Researcher: A methionine at the end of a helix sits in the middle of this site, on a phosphoesterase from Oceanidesulfovibrio. The binder is a nanobody.

Target sequence: MLLAVLSDTHLDHPDARFSAIYDRYLAPADILLHCGDIVSPSMLHHLMMHPDLKAVGGNMDYWGVREMLTDTVSFEAEGFVVGAVHGWGSGHGLAEKVAAAFGQEYDLVCFGHTHVYQHSEIDGIHVVNPGSVTQPRKGPPSIAYVYLEKDEPIRVEVIPLDSM

Starting nanobody: QVQLVESGGGLVQAGGSLRLSCAASGSTSSIILMGWYRQAPGKERELVAAIFLEDGATYYADSVKGRFTISRDNAKNTVYLQMNSLKPEDTAVYYCAARELYESRFYWGQGTQVTVSS

In silico complex, binder last:
């Protein structure tokens, strides 16, 4: 099972670049997870055409988008418990704060907000920030692939988008 | 719960037209999106067209733009796919899909076969 994780797209509409990224990397995934700051209704509509979209609201999302989303999501895939939140505050130590907020019943927690790709293992939890598709603070723009196979270790892969 | 029933598939010659229908029934008040996906043998299911029910915004795959039109009948919770200038590569099972507000997964119809012969 392939989980595609993206965050902090910050687009007023799906432009040609985003549409190419969607077709190549997002549409083929079994589950699409957006960790917030989408930000427009037309962007949310584009994501909603994915057959299994999970999304959380971010602090920059337009009011009409935010109303359609929750603060967190939680789901099970391949026997793994997965959570997501956008994140809050300055971003300092945020991966640890997110891991603590969800707890050890979670196998994977995804977040955004910082615009920085990160994969940490904290108290047995995989904590993943996919970075920003459009506005990275560090390194290239990115998404994350997470490979979930029942009874196998979770695998996480960064997908750099600087060639797009 | 939502049930989706497709109709209008069949055999047609290249260059011809078909009109697909999808009727939604059950608890339909929270449906925000309806659309069509297709799956050819040995291929993955792919988006064809979608319509958002509140504002009527439409979306099309590049492969069908200008040839296919999605529309709706608000009174009947029904969406249509008008397929013109059909090509052999349009041959597939066409599935109706619907998305409810706050739901992550689509509801799916059973599918209707479209076969385009040369």
């Amino acid at each position: 099972m392939l989980l595609a994780v993206l965050s902090d797209t910050h687009l007023d509409h799906p432009d040609a670049r985003f549409s190419a990224i969607y077709d190549r990397y997002l549409a083929p995934a079994d589950i699409l997870l957006h960790c917030g700051d989408i930000v427009s209704p037309s962007m949310l509509h584009h994501l909603m055409m994915h057959p299994d979209l999970k999304a959380v609201g971010g602090n920059m999302d337009y009011w009409g988008v935010r109303e359609m989303l929750t603060d967190t999501v939680s789901f099970e895939a391949e026997g793994f418990v997965v959570g997501a939140v956008h994140g809050w505050g300055s971003g300092h130590g945020l991966a640890e704060k997110v891991a603590a907020a969800f707890g050890q019943e979670y196998d994977l927690v995804c977040f955004g907000h910082t615009h920085v790709y990160q994969h940490s293992e904290i108290d047995g939890i995989h904590v993943v920030n996919p970075g920003s598709v459009t506005q990275p603070r560090k390194g290239p723009p990115s998404i994350a692939y997470v490979y979930l196979e029942k009874d196998e270790p979770i695998r996480v892969e960064v997908i750099p988008l600087d060639s797009m | 719960q939502v049930q989706l029933v497709e109709s209008g598939g069949g055999l047609v010659q290249a260059g011809g037209s078909l009109r697909l229908s999808c009727a939604a029934s059950g608890s339909t008040s929270s449906i925000i999106l309806m659309g069509w996906y297709r799956q050819a043998p040995g291929k993955e299911r792919e988006l064809v067209a979608a319509i958002f029910l509140e504002d009527g915004a439409t979306y099309y795959a590049d492969s069908v733009k200008g040839r296919f039109t999605i529309s709706r009948d608000n009174a009947k919770n029904t969406v249509y796919l008008q397929m013109n200038s059909l090509k052999p590569e349009d041959t597939a099972v066409y599935y109706c899909a619907a998305r409810e507000l706050y739901e992550s997964r689509f509801y799916w119809g059973q599918g209707t076969q479209v076969t385009v012969s040369s």

How do they meet?

Modeller: Every structure and outcome here comes from prediction, with no binding measured. That methionine is the target's M49. With the nanobody numbered sequentially, its L47, A50, Y59 and F106 gather around M49, while CDR3 runs along target residues H50 to K54 and reaches M68.

Researcher: What does the nanobody edit F52→L do in CDR2?

Modeller: The modelled interaction gets much weaker. F52 rests against the target's H45 and M48, and with leucine the nanobody has no reliable placement. Leucine is still hydrophobic, so the ring's broad face probably matters. The starting design remains the baseline.

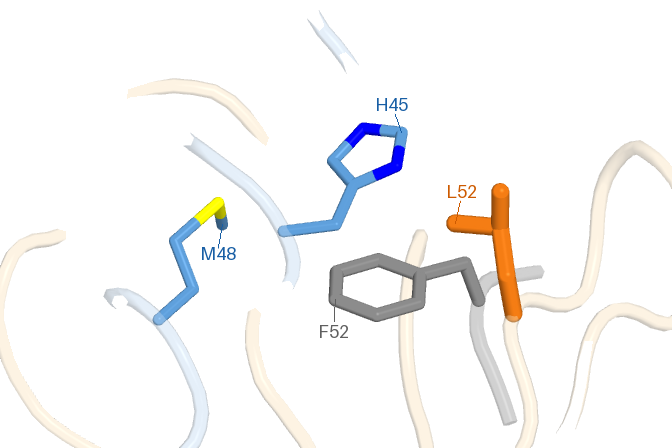
F52→L beside target H45 and M48, with the old side chain gray, the new one orange and target residues blue. The close-ups each come from a single predicted structure, whose polar contacts are dashed; the discussion ignores those that don't recur across predictions.

Researcher: And R99→D, in CDR3?

Modeller: Predicted binding weakens sharply, so R99 stays. Arginine lies against target M48 and hydrogen-bonds to the backbone of H50. Aspartate is shorter and cannot donate that bond, which may be why this mutant's pose is uncertain.

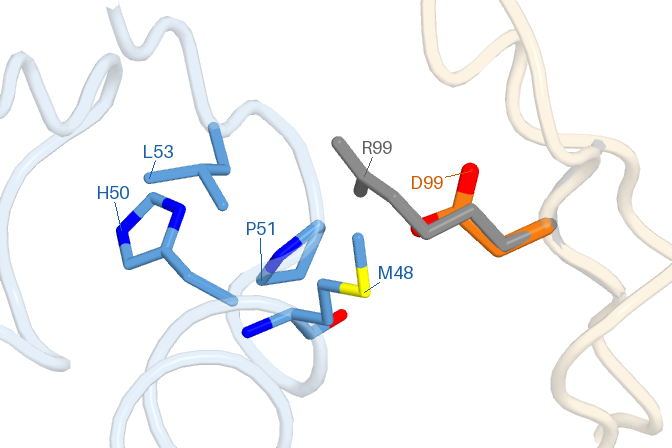
R99→D laid onto the baseline's pose, with target M48, H50, P51 and L53.

Researcher: What about T58→I, in CDR2?

Modeller: The modelled interaction gets stronger, and I58 joins the baseline. Neither threonine nor isoleucine touches the target consistently, so the contacts don't explain the gain.

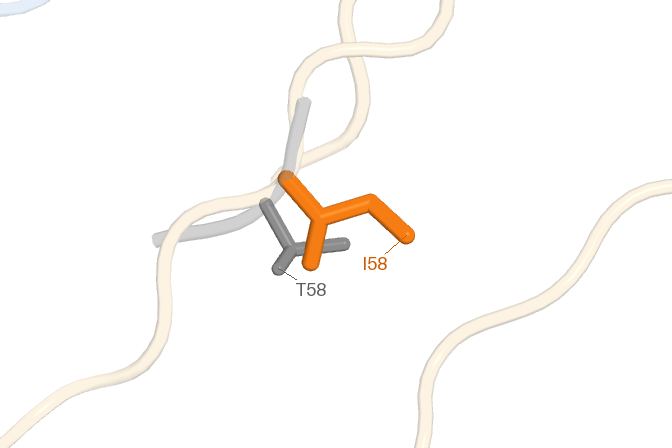
T58→I, with no target residue near enough to draw.

Researcher: How does F106→I fare in CDR3?

Modeller: It makes the modelled interaction far weaker and is dropped. F106 nestles against target M49, H50 and P51, and its backbone hydrogen-bonds to that of P51. The mutant cannot be placed with confidence, suggesting that a branched side chain substitutes poorly for the flat ring.

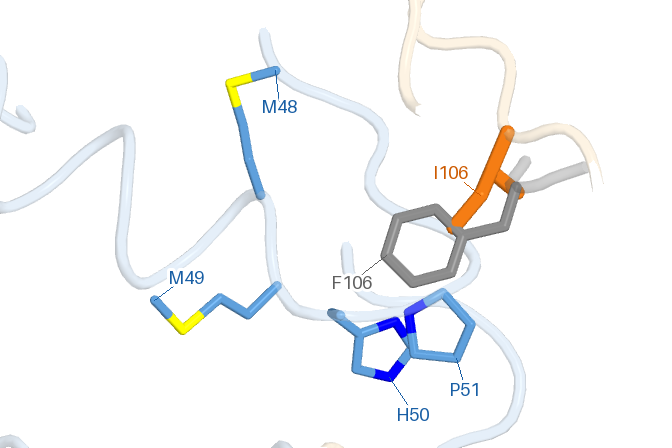
F106→I with target M48, M49, H50 and P51.

Researcher: What happens with Y59→I, in CDR2?

Modeller: Predicted binding is much weaker, and the baseline keeps Y59. Tyrosine covers target H46 and M49, whereas the mutant has no dependable pose. Isoleucine may lack the reach to span that stretch of helix.

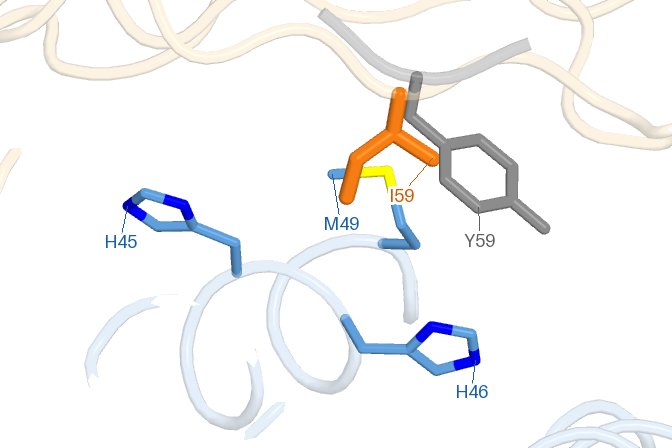
Y59→I with target H45, H46 and M49.

Researcher: And D55→L, in the same loop?

Modeller: The modelled interaction weakens greatly, so D55 stays. Aspartate only grazes target H45, yet leucine leaves the binding mode uncertain. So faint a contact doesn't explain the loss, though aspartate might help shape the loop.

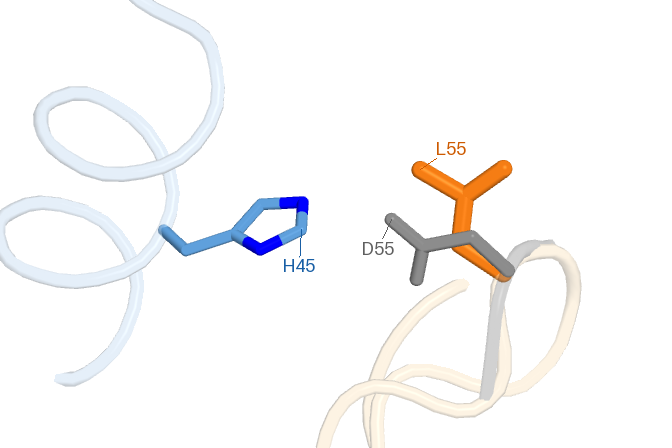
D55→L laid onto the baseline's pose, with target H45.

Researcher: What does L33→M do in CDR1?

Modeller: It strengthens the modelled interaction and is carried forward. Leucine hardly reaches target M48 and M49, while methionine settles against M49, plausibly because it is longer and more flexible. The nanobody's Y59 also gains a hydrogen bond to target H45.

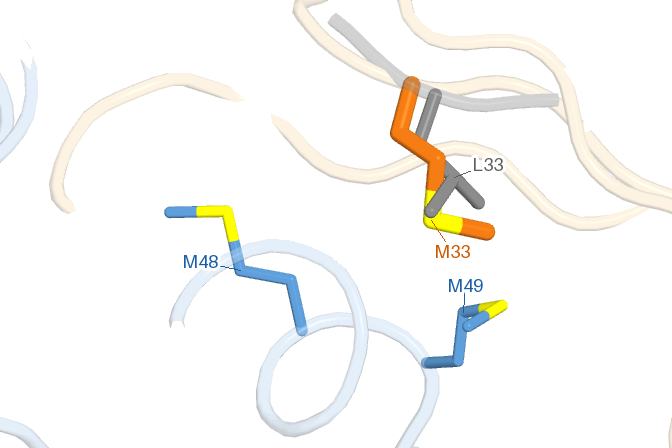
L33→M with target M48 and M49.

Researcher: With that in place, what about F52→I?

Modeller: This mutant's predicted binding is far weaker, so F52 remains. The ring now contacts target H45, M48 and M49, and isoleucine keeps only H45. Although the nanobody's M33 picks up target M48, its Y102 loses hold of E67 and M68, and its S104 loses a hydrogen bond to D52. As with leucine, an aliphatic side chain seems unable to fill the ring's place.

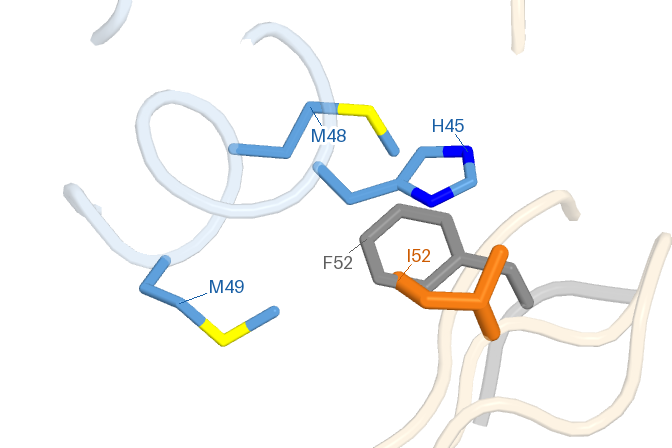
F52→I with target H45, M48 and M49.

Researcher: How about I32→V + E100→L, in CDR1 and CDR3?

Modeller: Together they give a stronger modelled interaction, and both enter the baseline. V32 keeps isoleucine's contact with target M48 and adds M68. Position 100 sheds a negative charge but has no persistent target contact before or after. Neither edit appears alone, so the credit can't be assigned.

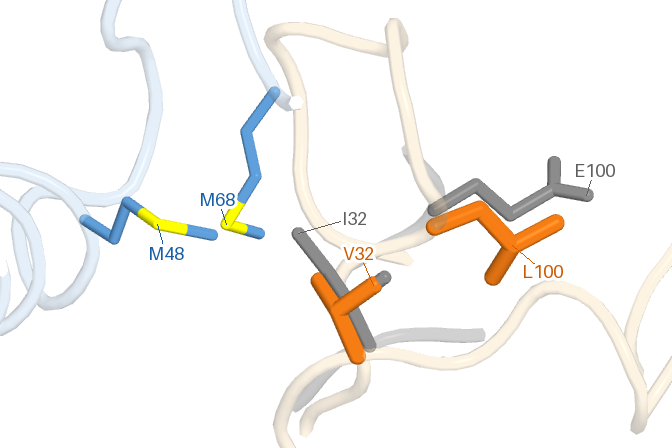
I32→V + E100→L with target M48 and M68.

Researcher: And E54→D, in CDR2?

Modeller: Predicted binding is essentially unchanged, so E54 stays. Glutamate brushes target M68, while the shorter aspartate hydrogen-bonds to H45. The nanobody's M33 also gains contact with target M48, and its Y59 with H46, but these additions bring no clear benefit.

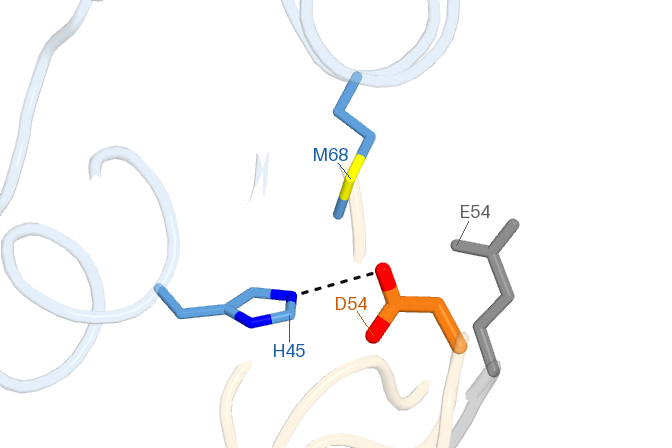
E54→D with target H45 and M68.

Researcher: What comes of M33→Y?

Modeller: The modelled interaction gets weaker, and M33 is retained. Tyrosine touches target M48 as well as M49, and the nanobody's E54 leans on M68, but its A50 loses contact with M49. The bulky ring may disturb the fit around that methionine.

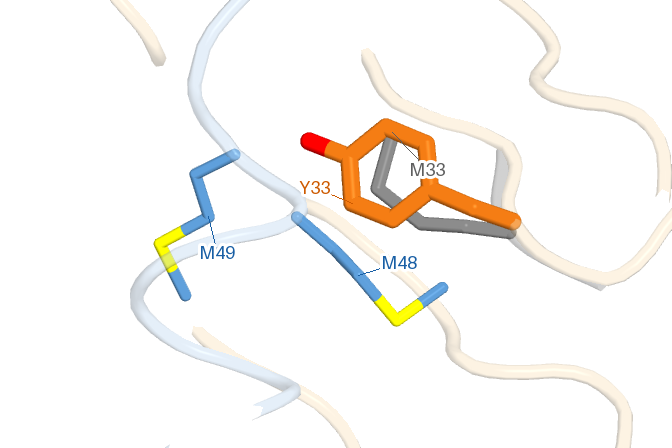
M33→Y with target M48 and M49.

Researcher: What about R99→K + F106→W, both in CDR3?

Modeller: The pair greatly weakens predicted binding, and neither is kept. In the baseline, R99 hydrogen-bonds to the backbone of target M48 and H50, and F106 lies against M49, H50 and P51. No trustworthy pose emerges for the mutant. Lysine lacks arginine's forked hydrogen-bonding group and tryptophan is larger than phenylalanine, so either or both could be responsible.

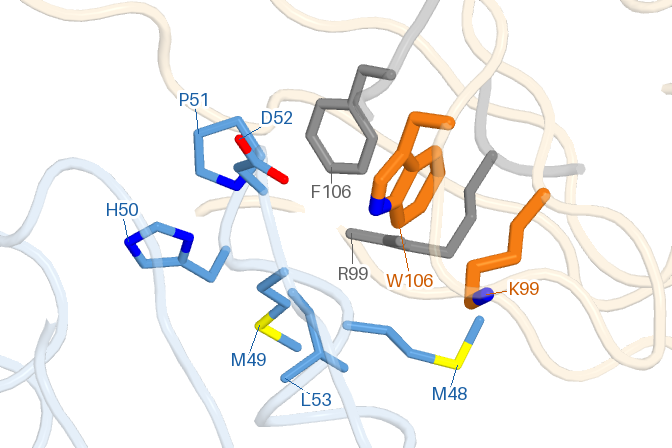
R99→K + F106→W with target M48 through L53.

Researcher: And L101→F, in that loop too?

Modeller: A weaker modelled interaction results, so L101 stays. Both side chains rest on target M68, and the contacts don't reveal why leucine does better.

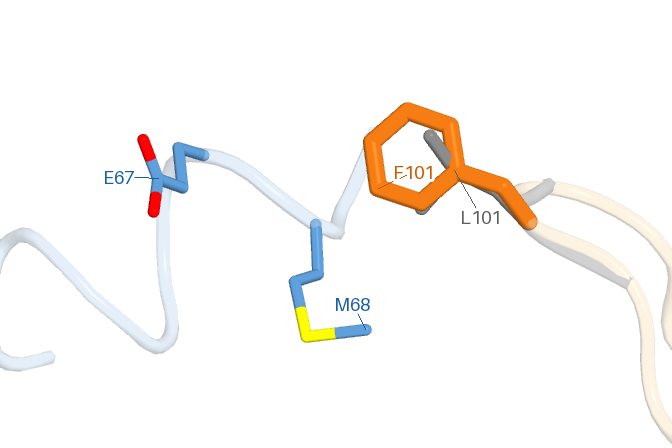
L101→F with target E67 and M68.

Researcher: How does A57→P + F106→A turn out, across CDR2 and CDR3?

Modeller: Predicted binding becomes much weaker, leaving the baseline as it is. A57 only skims target H45, F106 covers M49 through P51, and the mutant's placement is unresolved. Losing the ring is a plausible cause, but proline could also distort CDR2, and the effects can't be separated.

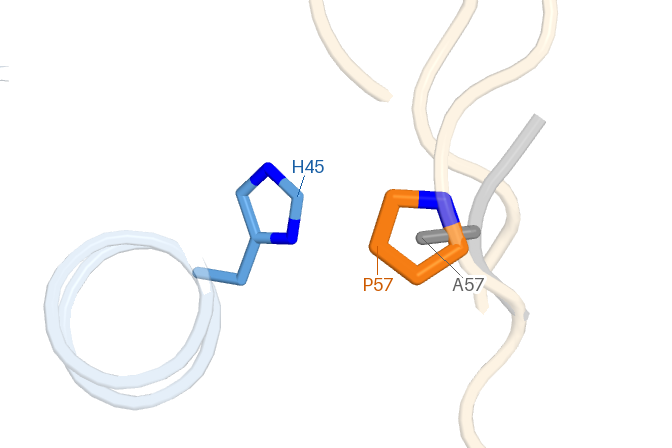
A57→P laid onto the baseline's pose, with target H45.

Researcher: What does F106→Y do?

Modeller: The modelled interaction is far weaker, so F106 stays. Tyrosine retains the packing and backbone bond with target P51, but trades packing on M49 and H50 for hydrogen bonds to the backbone of M48 and M49. The nanobody's M33 gains target M48, while its A50 loses M49 and its W108 loses P51. Accommodating the hydroxyl apparently costs more than the new bonds return.

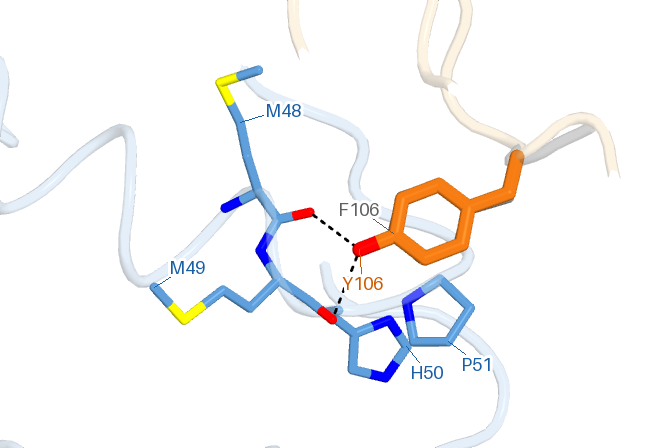
F106→Y with target M48, M49, H50 and P51.

Researcher: Which design is best overall?

Modeller: The one carrying I32→V + L33→M + T58→I + E100→L. Its modelled interaction is much stronger than the starting design's, and its interface is predicted with confidence.

Final nanobody: QVQLVESGGGLVQAGGSLRLSCAASGSTSSIVMMGWYRQAPGKERELVAAIFLEDGAIYYADSVKGRFTISRDNAKNTVYLQMNSLKPEDTAVYYCAARLLYESRFYWGQGTQVTVSS

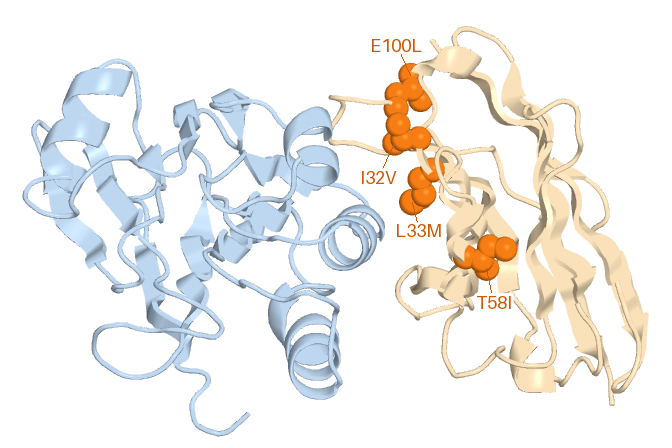
The final complex, with the target pale blue, the nanobody pale orange and side chains that differ from the start as orange spheres.

Researcher: What does this target want from a binder?

Modeller: The predictions favor a close hydrophobic fit around target M48 and M49. On the nanobody, that means aromatic F52 and Y59, phenylalanine at 106, flexible methionine at 33, and arginine at 99 to reach the target's backbone. They also favor I58 and the V32 and L100 pair, for less clear reasons.

The modelled interface also uses the nanobody's L101 and Y102 against target M68, S104 hydrogen-bonding along D52 to K54, and R105 in a salt bridge with D52. Its Y37, L47 and A50 meet target M49, and W108 meets P51. Of these, only position 101 is varied, and leucine is preferred to phenylalanine.

The predictions argue against swapping the rings at 52, 59 or 106 for branched side chains, putting tyrosine at 33 or 106, placing aspartate at 99, or replacing D55 with leucine. Extra contacts alone are a poor guide, especially when they come at the expense of packing around target M49.